# Mutating a minibinder against a plastocyanin-like domain

Target, a bacterial plastocyanin-like domain-containing protein: MSLYPQQSFELTQSLNQCGQVPIGAQFDGKKFSEVTGPIHFEKDERLRLILINDTMMEHPIHLHGMWMELENGQGELIPRKHTVNVKPGERVSALITADAEGSWAFHCHLLYHMDAGMFRVVQVS

Starting binder, an 85-residue minibinder: QIYYRYAFPVDGKPFLVDDNGNIHRIGPDGRVEPISRSKLSPSQLLEIKERRKNAPKGRIEVYKFPKDGDETTYYIILREDNDNQ

The binder's sixth strand pairs with the target backbone from Arg46 to Asp54. Its fifth strand lies against target Ile39, Phe106 and the stretch from Ala116 to Arg120, while earlier strands reach target Met114 and Phe119. All structures and binding outcomes here are computed, and none comes from an experiment.

Each step mutates the incumbent, the best design so far, and is compared with it.

## 1. L78F and E80D

In the sixth strand, binder Leu78 packs against target Asn53, His59, Ile61 and Met118, and Glu80 touches target Thr55. The variant is expected to be a weaker binder. Asp80 still reaches Thr55, while Phe78 trades His59 for target Leu51. The ring may suit this pocket less well than leucine.

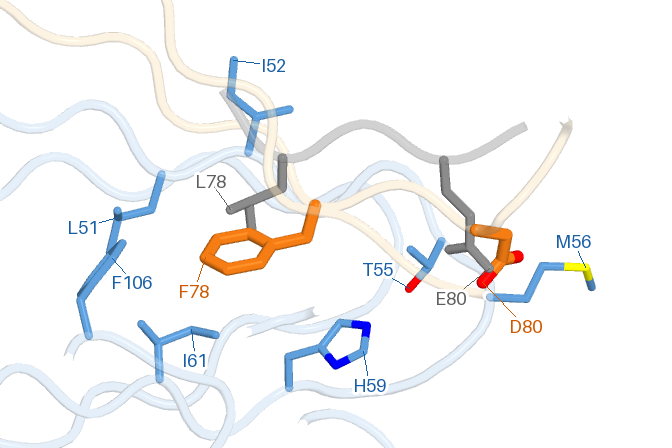
L78F and E80D near target Leu51, Thr55, His59 and Ile61, with old side chains gray, new ones orange and target residues blue. Here and below, any dashes link polar atoms that lie close in one sampled model; the description keeps to bonds found in a majority of the models.

## 2. A7N and D70E

Binder Ala7, in the first strand, rests on target Phe119, and loop residue Asp70 grazes target Arg46. The predicted effect is neutral. The pose shifts and neither new residue holds a steady contact, suggesting that the old contacts matter little. The incumbent stays.

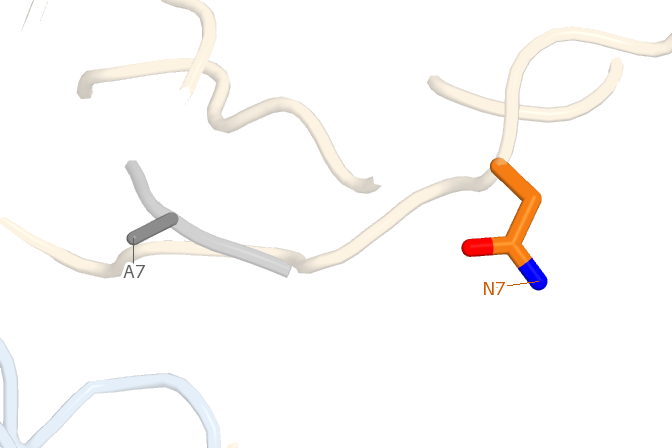
A7N, with the old binder overlaid on the new pose and no target residue near enough to draw.

## 3. R31K and G58V

Binder Arg31 touches target Trp104 and hydrogen-bonds to the Glu101 backbone. Gly58, in the fifth strand, pairs with the backbone of target Ala116. The pair is predicted to be tolerated, without displacing the incumbent. In a shifted pose, Val58 adds packing on target Ala116, Gly117 and Met118, while Lys31 loses the hydrogen bond. These changes may cancel.

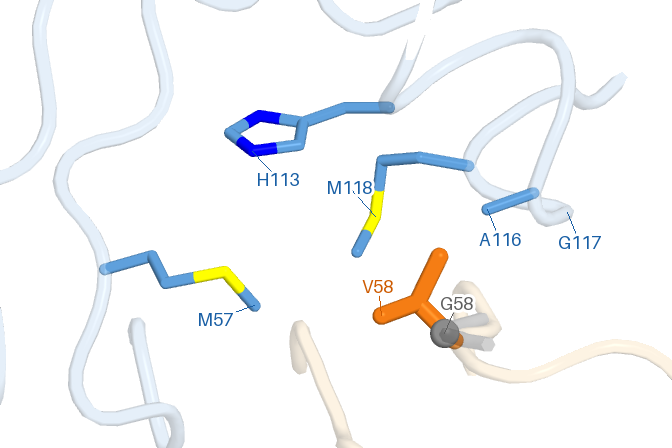
G58V beside target Ala116, Gly117 and Met118.

## 4. L16A and I60G

Binder Leu16, in the second strand, touches target Phe119. Ile60, in the fifth, packs against target Phe106, Met118, Phe119 and Arg120. This variant scores far below the incumbent, and its placement is uncertain. Trimming both side chains probably leaves a hydrophobic patch uncovered, and glycine may also loosen the strand.

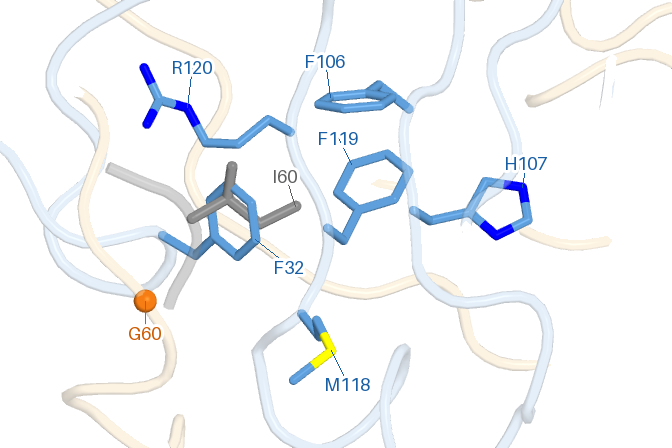
I60G near target Phe106, Met118, Phe119 and Arg120.

## 5. R59Y and I60M

Binder Arg59 only brushes target Gly117 and Met118, next to Ile60 on its hydrophobic patch. The variant is predicted to bind more tightly and becomes the incumbent. Tyr59 reaches target Lys30, Met60 keeps Phe106, Met118 and Arg120, and binder Arg5 gains a backbone bond to target Ser33. Flexible methionine may fit the patch well, though tyrosine could equally explain the gain.

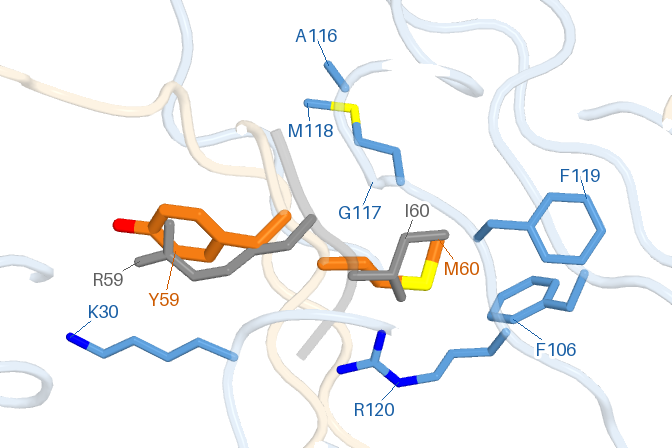
R59Y and I60M with target Lys30, Phe106, Met118 and Arg120.

## 6. L16I and Y63D

Binder Leu16 now touches target Phe32 and Phe119, and fifth-strand Tyr63 covers target Leu11, Val21, Ala25 and Phe27. The predicted effect is negative. Ile16 keeps both partners. Asp63 bonds to the target Gln26 backbone but gives up Leu11, Val21 and Ala25, probably a poor exchange on this nonpolar surface.

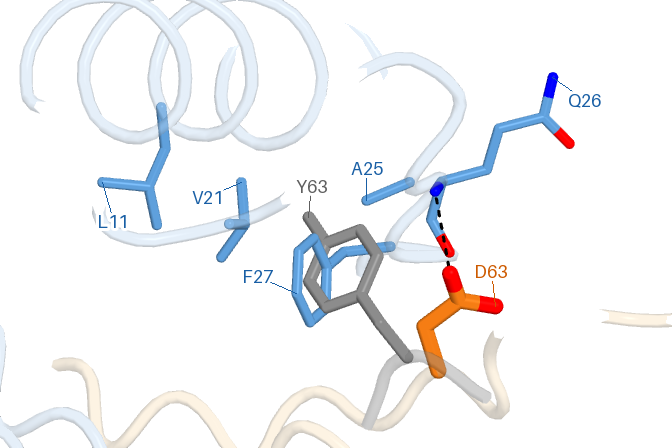
Y63D near target Leu11, Val21, Ala25, Gln26 and Phe27.

## 7. Y4F and K64Y

Binder loop residue Tyr4 packs against target Phe32, Pro38 and Val121, while Lys64 pairs with the backbone of target Gln26. The variant is predicted to bind more weakly. Tyr64 keeps that pairing and adds contacts with target Gln26 and Asp28. However, Phe4 loses Pro38 and binder Arg5 releases target Ser33, which may outweigh those additions.

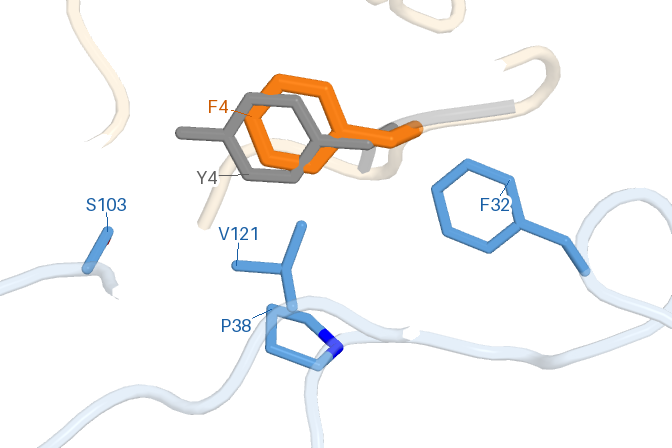
Y4F among target Phe32, Pro38 and Val121.

## 8. Y4F and Y6W

The same Tyr4 mutation comes with one at binder Tyr6, which lightly touches target Phe32 and Ser33. The design scores below the incumbent. Trp6 merely skims Phe32, and both the Pro38 contact and the backbone bond to Ser33 disappear again. The repetition hints that Tyr4's hydroxyl is useful, although Y4F is never tested alone.

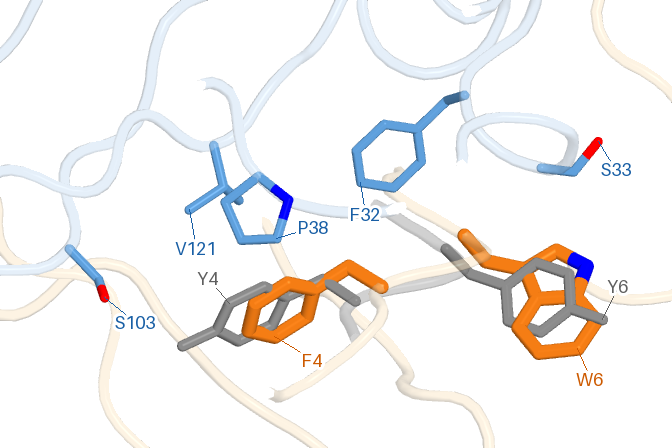
Y4F and Y6W near target Phe32, Ser33, Pro38 and Val121.

## 9. F8Y and G12R

Binder Phe8, in the first strand, grazes target Met114 and Asp115, and loop residue Gly12 grazes target Leu111. The pair is predicted to be severely damaging, leaving no reliable pose. Such faint contacts do not explain the drop; the loop may need glycine's flexibility.

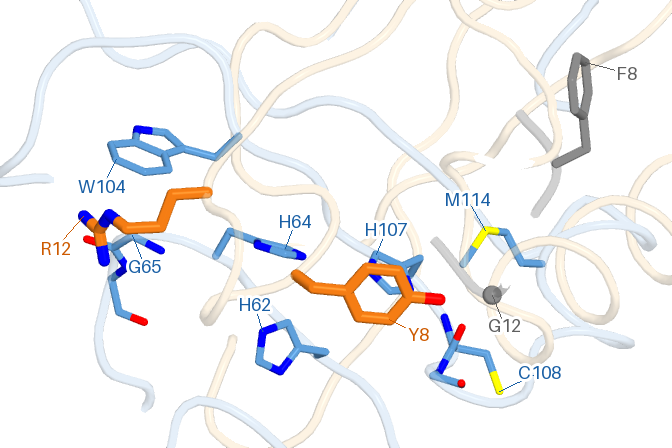
F8Y and G12R overlaid on the earlier pose, near target His64, Trp104, His107 and Met114.

## 10. A7V and L78F

Binder Ala7 sits on target Phe32 and Phe119, and Leu78 occupies its pocket by target His59 and Ile61. The variant is expected to be a weaker binder. Val7 adds target Met114, while Phe78 again swaps His59 for Leu51. Two declines with different companion mutations make the larger ring the likelier cause.

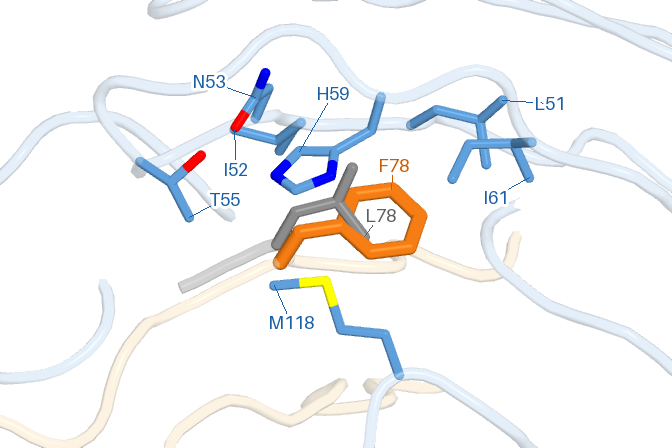
L78F among target Leu51, Asn53, His59, Ile61 and Met118.

## 11. R5L and K64Y

Binder Arg5 bonds to the backbones of target Ser33 and Val35, and Lys64 to that of target Gln26. The predicted effect is strongly negative. The pose moves: Leu5 lands on target Phe32 and Phe119, Tyr64 has no lasting contact, and binder Arg51 loses its salt bridge to target Asp115. Leucine may pull the strand away from its polar partners.

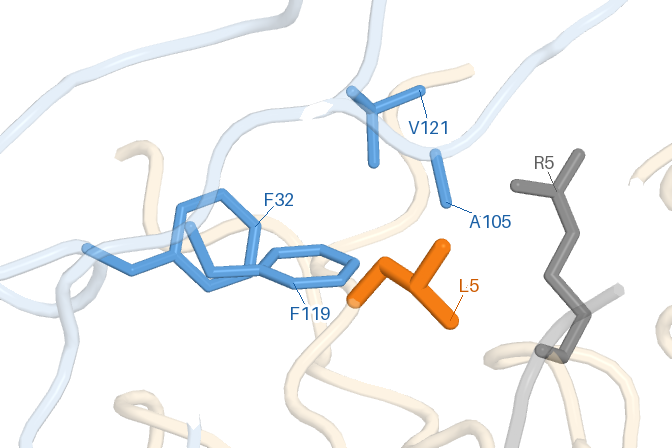
R5L near target Phe32 and Phe119, with the old binder overlaid on the new pose.

## 12. M60Q and V62Y

Binder Met60 covers target Phe106, Met118 and Arg120. Val62 packs against target Ile39 and Arg120 and pairs with the Asp28 backbone. The variant scores far below the incumbent and cannot be placed with confidence. Glutamine may be too polar for the patch, or tyrosine too bulky for valine's space.

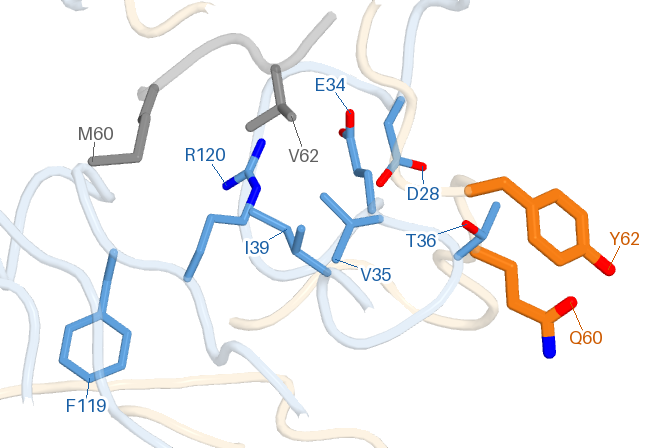
M60Q and V62Y overlaid on the earlier pose, near target Asp28, Ile39, Phe119 and Arg120.

## 13. P9I and L16R

Binder Pro9 touches target Leu111, and Leu16 contacts target Phe32 and Phe119. This design is predicted to bind more weakly. In an altered pose, Ile9 has no steady partner and Arg16 keeps only Phe119. Lost nonpolar packing is a plausible cause.

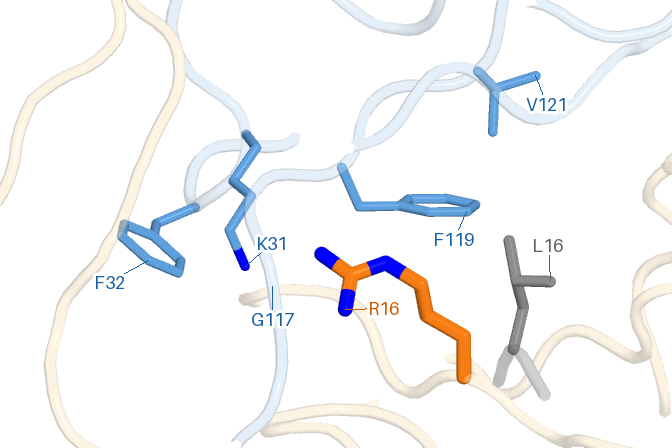
L16R near target Phe32, Phe119 and Val121.

## 14. G58Y and D83N

Binder Gly58 offers only its backbone bond to target Ala116, and loop residue Asp83 has no lasting contact. The pair is predicted to be advantageous and is carried forward. Tyr58 keeps the bond and packs against target Thr55, His59, His113, Ala116 and Met118, while Asn83 stays free.

The ring reaches further than valine did and probably supplies the gain. The contact with target Pro38 and the backbone bond to Ser33 vanish here too, so neither appears essential.

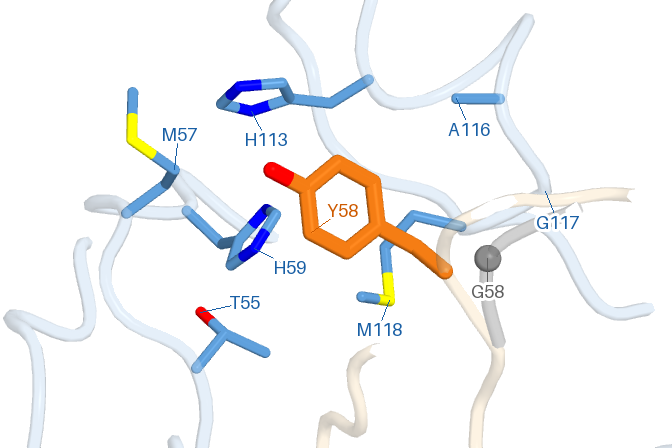
G58Y among target Thr55, His59, His113, Ala116 and Met118.

## 15. Y6K and D81Y

Binder Tyr6 now packs against target Met114, Asp115 and Phe119, bonding to the backbones of the first two. Loop residue Asp81 has no stable partner. The variant is expected to be a stronger binder and becomes the incumbent. Lys6 keeps the Asp115 bond and touches target Phe32. Tyr81 packs on target Lys31 and bonds to the Phe32 and Ser33 backbones, a new foothold that may explain the improvement.

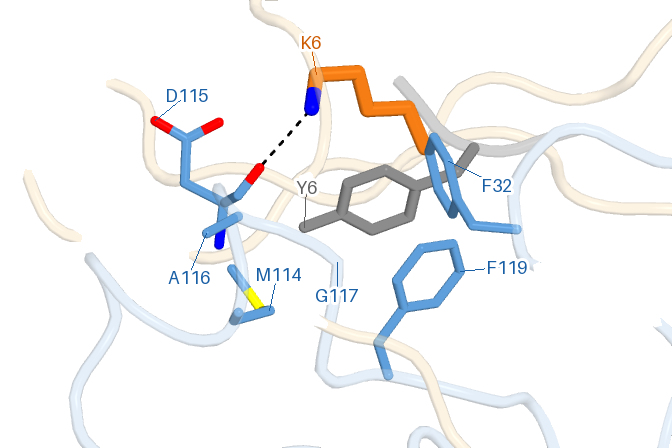
Y6K near target Phe32, Met114, Asp115 and Phe119.

## 16. P56A and I76V

Binder loop residue Pro56 touches target Phe32, and sixth-strand Ile76 packs against target Leu49, Leu51 and Phe106. The variant scores about level with the incumbent, which stays. Ala56 only brushes target Ala116. Val76 loses Leu49 but retains its other packing and backbone pairing, which apparently suffices.

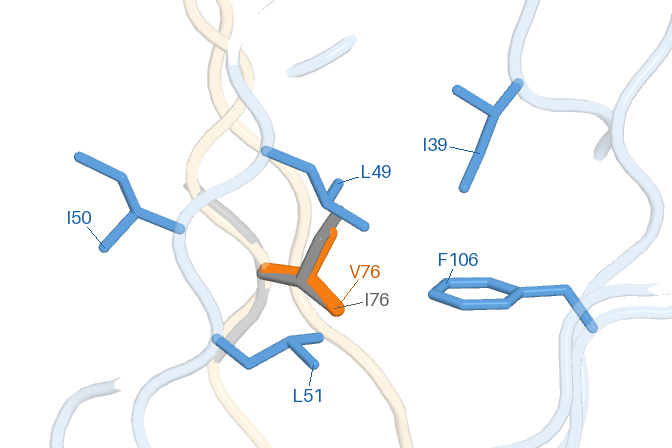
I76V near target Leu49, Leu51 and Phe106.

## The final design and the target's preferences

The best design comes from step 15: QIYYRKAFPVDGKPFLVDDNGNIHRIGPDGRVEPISRSKLSPSQLLEIKERRKNAPKYYMEVYKFPKDGDETTYYIILREYNNNQ

It carries R59Y, I60M, G58Y, D83N, Y6K and D81Y. It is predicted to bind far more tightly than the start, with a confidently modelled interface.

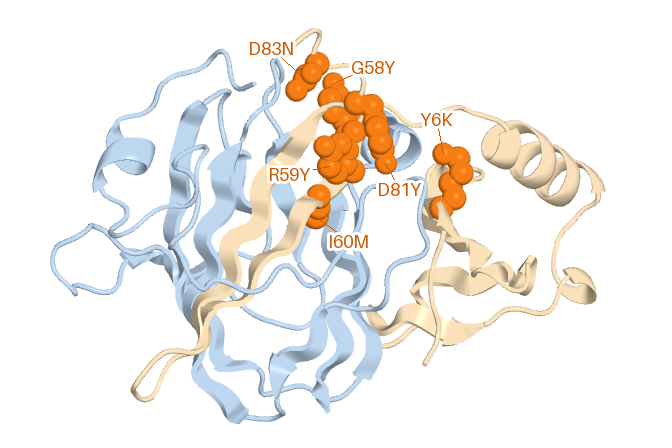
The final complex, with the target pale blue, the binder pale orange and mutated side chains as orange spheres.

The predictions favor strand pairing backed by hydrophobic packing. The binder's sixth strand follows target Arg48 to Asp54, with salt bridges from binder Glu71 and Arg79 at either end, and the fifth bonds to target Gln26, Asp28 and Ala116.

Favored binder side chains are methionine at 60 against target Phe106 and Met118, leucine at 78 by target Ile61, and isoleucine or valine at 76. Tyrosine is favored at 58 by target His59 and His113, at 63 over target Val21 and Phe27, and at 59 and 81 against target Lys31 and Phe32. Lysine suits binder position 6.

The predictions argue against glycine or glutamine at binder position 60, extra bulk at 62 or 78, and charge at 16 or 63. They also favor leaving binder Tyr4, Arg5, Phe8, Pro9, Gly12 and Lys64 alone. Because every step changes two residues, each single-position preference remains an inference.